Student: The target is a glutaredoxin domain-containing protein from Actinomycetota: MAGEIVVYTRPGCPFCFMLRRGLRKRKIRFTEVNIWEDPAAAAAVRAVADGNETVPTVHVAGQWLVNPKAAKVAELAAA

The starting nanobody, numbered sequentially along the chain, is: QVQLVESGGGLVQPGRSLRLSCAASGYTYSFPYEAWYRQAPGKQRELVASIFDSGRTDYADSVKGRFTISRDNGKNTVYLQMNSLKPEDTAVYYCNVLPYSYWGQGTQVTVSS

Modelled complex:
């Protein structure tokens, strides 16, 4: 679990699709959590996204990133 | 597999304090997010306090200034210090961790004169 990259998503999210593709192209392993099916995950996202359920939101290397590009996620994963 | 065990609940008079503990086992890493929820009879479970792996904390308005969430990094234990307790704080308190929403069995807190 430590070092795990977690991508918070929801169904029908275009930016989540783009991020997923970018991470897979870079061969970065990640776990997805659907915030529509997990109220506690939604609450965590709201806390880091100024009260909004903004997705994708990513936890990587001890940091929470709201709507990041795959390159930024890759940068932190490599650090 | 992760197990969470809450403890520290009880019956107390208004204005008194309690400290809840949530001990985690079966997990060798830090959790990105840990939280306390509560559920009063006939009501929906509500978020009370949360703590991120960064150390950031957030509180429900109804408990702000009275409750403090903290973490003992060496023991995989999260605490909820509850001061100035009121009858409306009466509930079953649950701890929760992410990314895979694990929940404890709950601990009862009753505030009554």
């Amino acid at each position: 679990m430590a070092g795990e990259i977690v991508v918070y998503t929801r169904p029908g999210c275009p930016f989540c699709f783009m991020l997923r593709r970018g991470l897979r192209k870079r061969k970065i392993r990640f776990t997805e959590v659907n915030i529509w099916e997990d109220p506690a995950a939604a609450a965590a996202v709201r806390a880091v996204a100024d009260g909004n359920e903004t997705v994708p939101t990513v936890h990587v290397a001890g940091q929470w990133l709201v709507n990041p590009k795959a390159a930024k996620v890759a940068e932190l994963a490599a650090a | 597999q992760v197990q969470l065990v809450e403890s520290g609940g009880g019956l107390v008079q208004p204005g008194r304090s309690l400290r809840l503990s949530c001990a985690a086992s079966g997990y060798t890493y830090s959790f990105p997010y840990e939280a306390w929820y509560r559920q009063a009879p006939g009501k929906q479970r509500e978020l009370v306090a949360s703590i991120f792996d960064s150390g950031r904390t957030d509180y429900a308005d109804s408990v702000k200034g009275r409750f403090t969430i903290s973490r003992d990094n060496g023991k995989n234990t999260v605490y909820l210090q509850m001061n100035s307790l009121k009858p409306e704080d009466t509930a079953v308190y649950y701890c929760n961790v992410l990314p895979y929403s694990y929940w404890g069995q709950g601990t009862q807190v009753t505030v009554s004169s």

Tutor: All structures and binding changes here are computed predictions, with no measurement to confirm them.

Student: In the binder's CDR2, Phe52 packs against target Ala47, Val48 and Trp64, while Arg56 rests on Ala47 and hydrogen-bonds to its backbone. How does Phe52 to Leu with Arg56 to Lys affect affinity?

Tutor: Predicted affinity increases, and both swaps carry forward. Leu52 keeps the same partners, Lys56 keeps just the hydrogen bond, and binder Tyr33 gains target Ala43. Slimmer side chains may settle better against this helix, though neither swap can be credited alone.

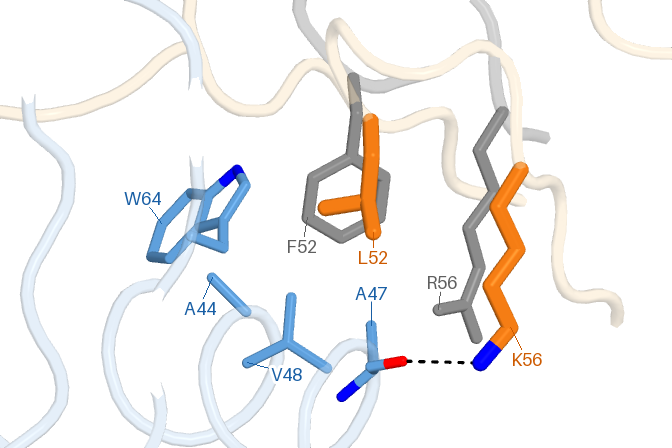
Phe52 to Leu and Arg56 to Lys by target Ala44, Ala47, Val48 and Trp64, with old side chains gray, new ones orange and target residues blue. The close-ups each come from a single predicted structure, whose polar contacts are dashed; only those that persist from model to model count as bonds in the text.

Student: Binder Asp58 only grazes target Ala47. With Asp58 to Asn, would it hold on more firmly?

Tutor: Yes, more firmly in the model, so Asn58 stays. It packs against Ala47, probably because a neutral amide is easier than a charge to place beside a nonpolar surface.

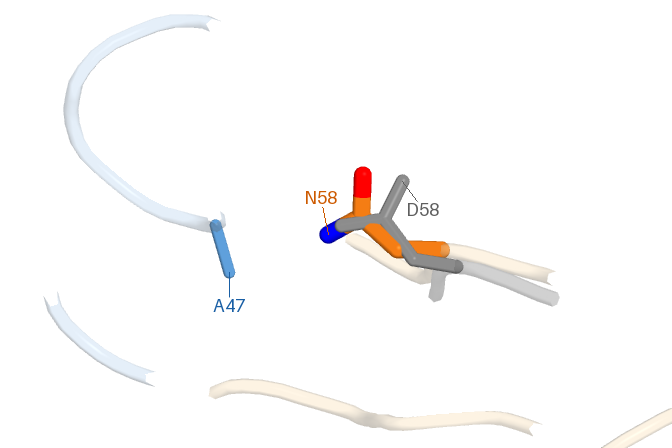
Asp58 to Asn beside target Ala47.

Student: Next come Tyr29 to Gln and Glu34 to Met in CDR1, with Pro99 to His in CDR3. Tyr29 touches target Met1 and Ala2, Glu34 has no stable partner, and Pro99 touches target Met1 and Val6. Your best estimate?

Tutor: Binding strengthens, by this estimate, and all three join the best design so far. The binder shifts: Gln29 meets target Gly3, His99 meets target Val33, and Met34 still has no stable partner. Binder Tyr33 gains target Tyr8, Ala40 and Ala41, although it loses Ala43 and binder Leu52 and Leu98 each lose a contact. Better seating of Tyr33 may explain the gain.

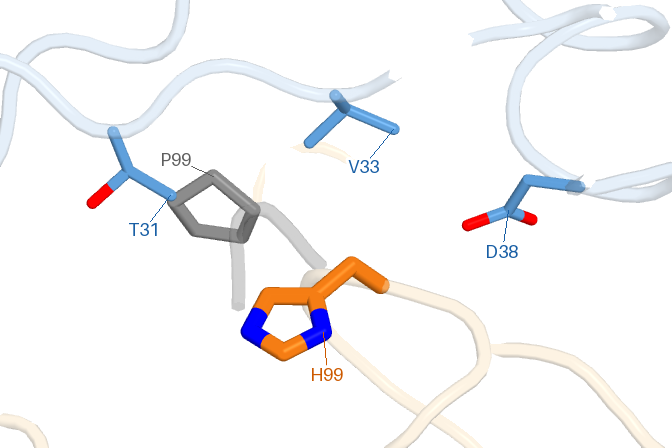
Pro99 to His near target Thr31, Val33 and Asp38, with the old binder laid onto the new pose.

Student: Binder Tyr27 now lies against target Glu4, and Asn58 against target Ala43. If I introduce Tyr27 to Phe and Asn58 to Gly, does binding go down?

Tutor: Yes, predicted binding drops sharply. Neither new residue holds a contact, and binder Tyr100 loses target Pro39. The missing hydroxyl, the missing amide side chain or both could be responsible.

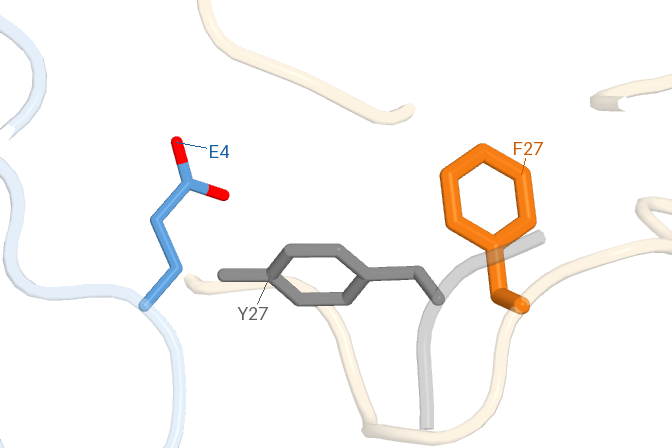
Tyr27 to Phe near target Glu4.

Student: Summarise the consequence of Asn58 to Trp alone, at that same contact with target Ala43.

Tutor: Greatly reduced binding is predicted. Trp58 still touches Ala43 and binder His99 gains target Thr31, but binder Tyr100 loses its backbone hydrogen bond to target Asp38 and its packing on Pro39. The bulky ring may nudge the binder out of place.

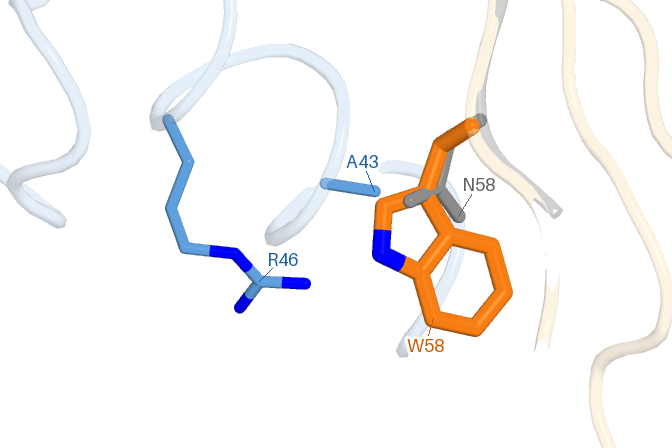
Asn58 to Trp near target Ala43 and Arg46.

Student: Leu98 in CDR3 only brushes target Val6, Val33 and Asp38. Suppose Leu98 to Val were introduced. What would happen?

Tutor: Binding would probably weaken a great deal. Val98 brushes only Asp38. Such faint contacts hardly explain the loss, though leucine may help shape the loop.

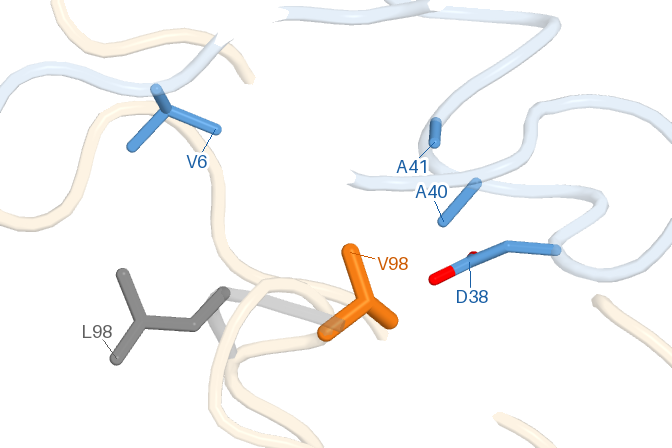
Leu98 to Val near target Val6, Asp38, Ala40 and Ala41.

Student: Evaluate Tyr27 to Ile, Thr28 to Ser and Tyr33 to Ser together. On the target, Tyr27 touches Glu4, Thr28 skims Met1 and Gly3, and Tyr33 covers Tyr8, Ala40, Ala41 and Ala44.

Tutor: Computed affinity decreases steeply. Ile27 loses its contact, while Ser28 and Ser33 merely graze target Ala2 and Trp64, respectively. The binder moves, bringing His99 onto target Tyr8 but taking Pro32 off target His59 and Trp64, and framework Tyr37 off target Pro39. I suspect the lost ring at 33, but these swaps come together.

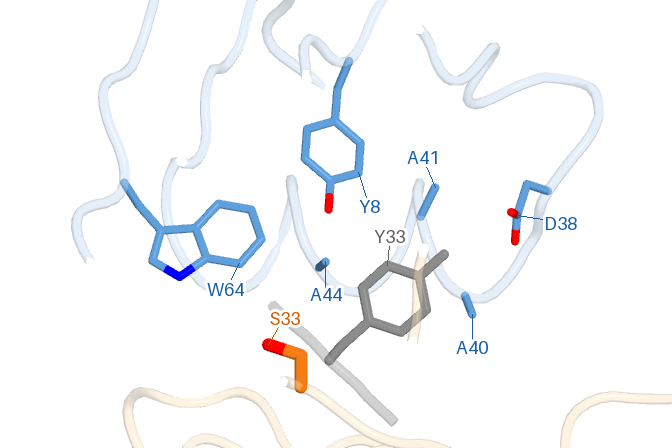
Tyr33 to Ser among target Tyr8, Asp38, Ala40, Ala41, Ala44 and Trp64.

Student: Binder Gln29 sits on target Gly3. Would Gln29 to Tyr, restoring the original residue, give a firmer hold?

Tutor: No, a much looser one is predicted. Tyr29 touches target Ala2 as well as Gly3, but binder Tyr100 loses target Pro39. A ring here may tilt the binder, which suggests Gln29 contributed to the earlier gain.

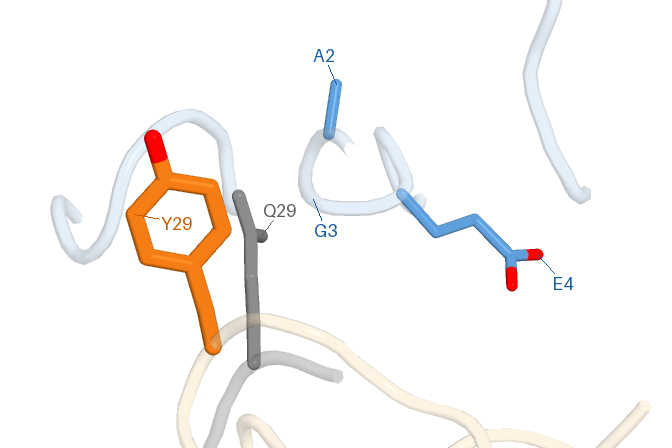
Gln29 to Tyr near target Ala2, Gly3 and Glu4.

Student: Binder Lys56 lies on target Ala47 and hydrogen-bonds to its backbone. Does Lys56 to Ile strengthen, weaken or preserve binding?

Tutor: It roughly preserves it, by this estimate, and Lys56 stays. Ile56 makes no such bond and hardly reaches Ala47, so that bond seems to add little, perhaps because water can replace it.

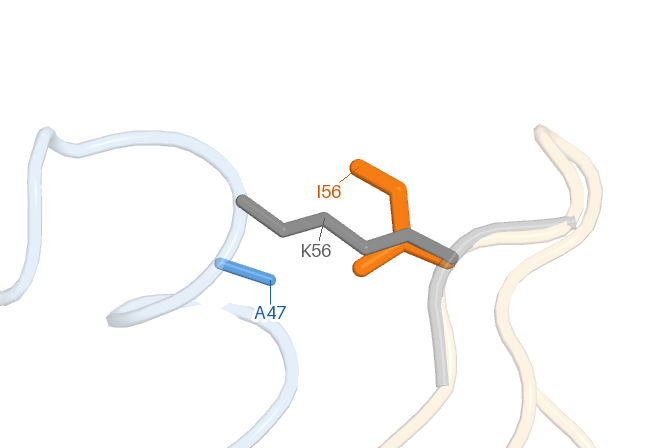
Lys56 to Ile beside target Ala47.

Student: Binder Tyr100 packs against target Asp38 and Pro39, and its backbone hydrogen-bonds to Asp38. Does binding go down with Tyr100 to Asp?

Tutor: Yes, it falls heavily in the model. Asp100 keeps no stable contact, although binder His99 gains target Thr31. The swap removes a ring suited to proline and puts a negative charge near target Glu37 and Asp38, which probably repel it.

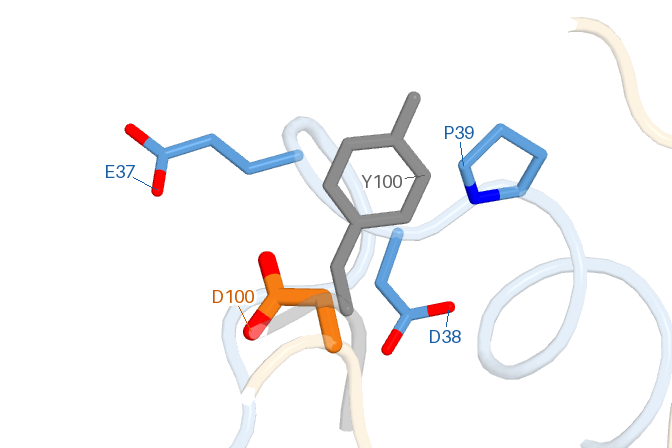
Tyr100 to Asp near target Glu37, Asp38 and Pro39.

Student: Binder Ala35 just reaches target Ala40, and Leu52 packs against target Ala44, Ala47 and Trp64. Sum up Ala35 to Met with Leu52 to Phe.

Tutor: Much weaker predicted binding, with no reliable placement on the target. Both swaps add bulk, so crowding is plausible. The starting design accommodates Phe52, however, so I cannot simply blame the ring.

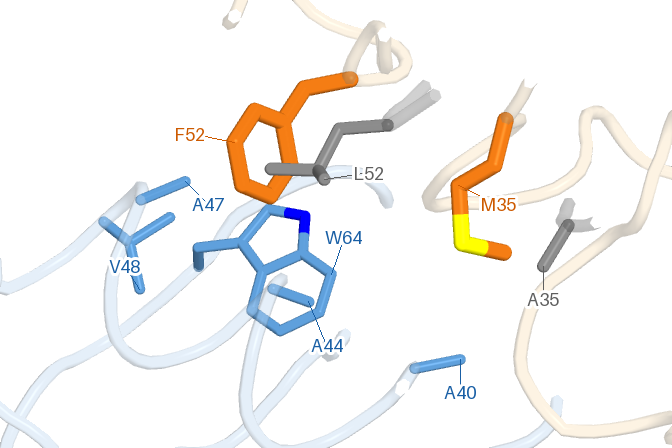
Leu52 to Phe and Ala35 to Met near target Ala40, Ala44, Ala47, Val48 and Trp64.

Student: Suppose the only swap were Tyr33 to Pro, at the residue covering target Tyr8, Ala40, Ala41 and Ala44?

Tutor: Binding would probably weaken severely. Pro33 touches target His59 instead, and the binder shifts. His99 gains hydrogen bonds to target Tyr8 and Asp38, but binder Pro32 and Tyr37 lose their packing, as in the Ser33 variant. That points to a need for a large side chain here, though proline may also distort the loop.

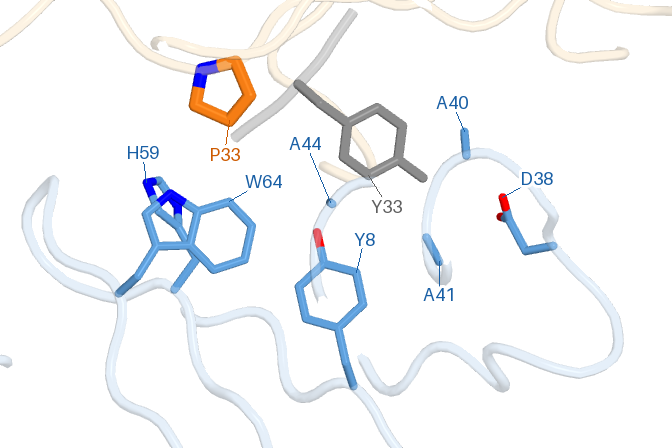
Tyr33 to Pro among target Tyr8, Asp38, Ala40, Ala41, Ala44, His59 and Trp64.

Student: Binder Asp53 hydrogen-bonds to target His59 and Trp64, while Tyr100 holds target Asp38 and Pro39. What do Asp53 to Tyr and Tyr100 to His do to affinity?

Tutor: Predicted affinity decreases greatly, and the binding position becomes uncertain. Tyrosine may be too large to reproduce the aspartate's bonds, and histidine offers proline a smaller ring. Either could account for it.

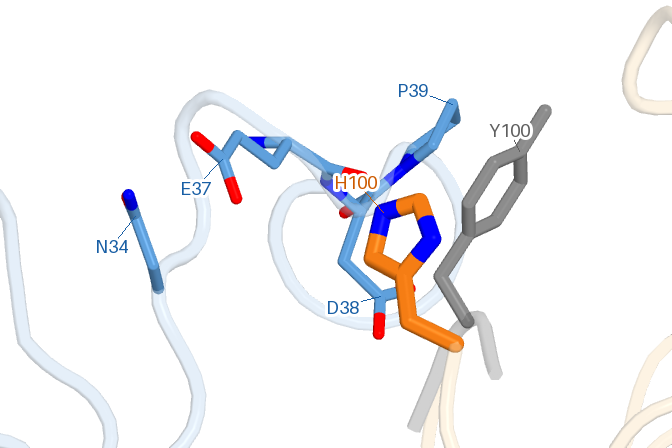
Tyr100 to His near target Asn34, Glu37, Asp38 and Pro39, with the variant laid onto the earlier design's pose.

Student: Binder Pro32 rests on target His59 and Trp64, and Leu52 on target Ala44, Ala47 and Trp64. Would Pro32 to Thr with Leu52 to Ile grip more firmly?

Tutor: No, far less firmly by prediction, and there is no trustworthy arrangement to inspect. Threonine gives up proline's rigidity, and isoleucine branches closer to the backbone. Either might spoil the fit around Trp64.

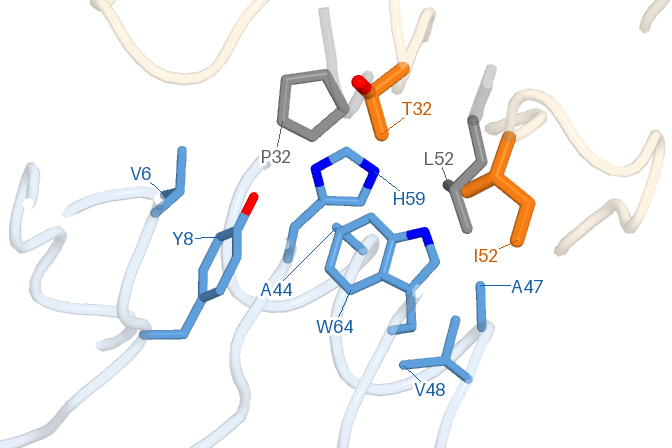
Pro32 to Thr and Leu52 to Ile near target Val6, Tyr8, Ala44, Ala47, Val48, His59 and Trp64.

Student: What is your estimate for Thr28 to Ser with Tyr33 to Trp? Thr28 skims target Met1 and Gly3, and Tyr33 covers target Tyr8, Ala40, Ala41 and Ala44.

Tutor: Binding strengthens, by this estimate, making this the best design so far. Ser28 hydrogen-bonds to target Glu4 through both backbone and side chain. Trp33 keeps the three alanines, hydrogen-bonds to Tyr8 and reaches target Trp64. Their small side chains probably leave room for its broad ring. Both swaps gain contacts, so I cannot divide the credit.

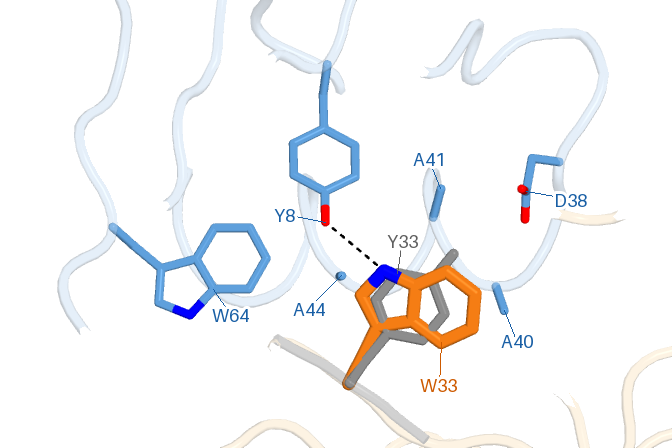
Tyr33 to Trp among target Tyr8, Asp38, Ala40, Ala41, Ala44 and Trp64.

Student: Binder Asp53 still hydrogen-bonds to target His59 and Trp64. If I introduce Asp53 to Asn, does binding go down?

Tutor: Yes, predicted binding drops markedly, and the model cannot place the binder with confidence. Asparagine is similar in size, but lacks the charge and trades an acceptor oxygen for a donor group. Those two target rings probably need the carboxylate.

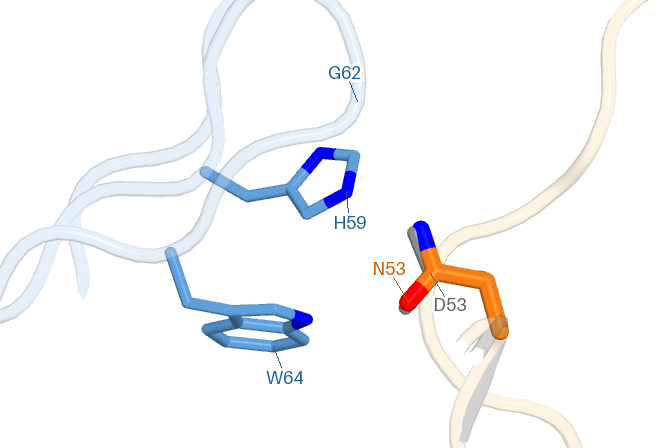
Asp53 to Asn near target His59, Gly62 and Trp64, with the variant laid onto the earlier design's pose.

Student: Summarise Pro32 to Lys with Leu98 to Met. Pro32 packs against target His59 and Trp64, and Leu98 lightly touches target Val6, Val33 and Asp38.

Tutor: Strongly reduced binding is predicted, with no dependable pose. A flexible, charged lysine may sit poorly on those rings, but Met98 could also contribute.

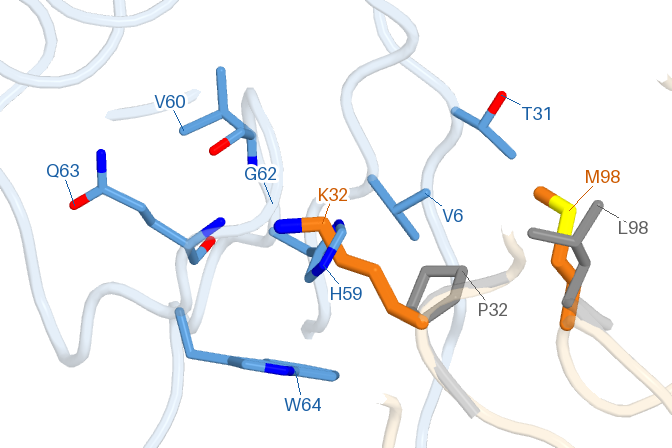
Leu98 to Met and Pro32 to Lys near target Val6, Thr31, His59, Val60, Gly62, Gln63 and Trp64, with the variant laid onto the earlier design's pose.

Student: Which design is best overall?

Tutor: The one carrying Ser28, Gln29, Trp33, Met34, Leu52, Lys56, Asn58 and His99. It is predicted to bind far better than the start, with a confidently modelled interface: QVQLVESGGGLVQPGRSLRLSCAASGYSQSFPWMAWYRQAPGKQRELVASILDSGKTNYADSVKGRFTISRDNGKNTVYLQMNSLKPEDTAVYYCNVLHYSYWGQGTQVTVSS

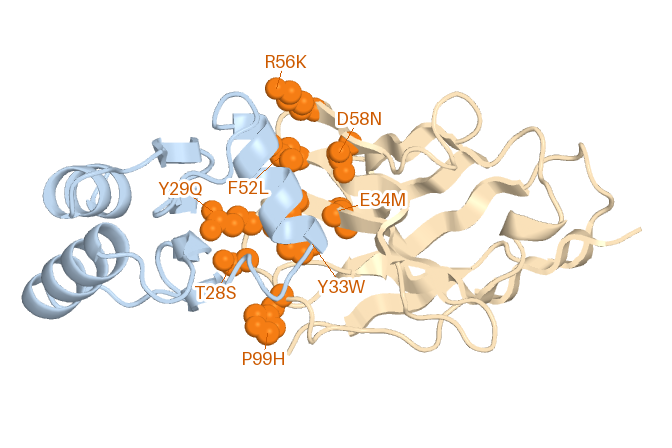
The final complex, with the target pale blue, the binder pale orange and side chains that differ from the start as orange spheres.

Student: So what does this target want from a binder?

Tutor: The predictions favor a large aromatic at binder position 33, over the target's alanine-rich helix and Tyr8. Around target His59 and Trp64, they favor the carboxylate of Asp53, alongside compact nonpolar Pro32 and Leu52, though those two are only ever changed with other swaps.

Target Asp38 and Pro39 suit the binder's Tyr100, with framework Tyr37 and Leu47 covering target Pro39 and Ala40. Target Glu4 takes packing from binder Tyr27 and hydrogen bonds from Ser28 and Gln29. A modest, neutral side chain suits binder position 58, and leucine suits 98, while 56 appears more tolerant.

The predictions argue against shrinking the binder's residue 33, removing the charge at 53, putting an acid at 100, or adding bulky rings at 29 or 58.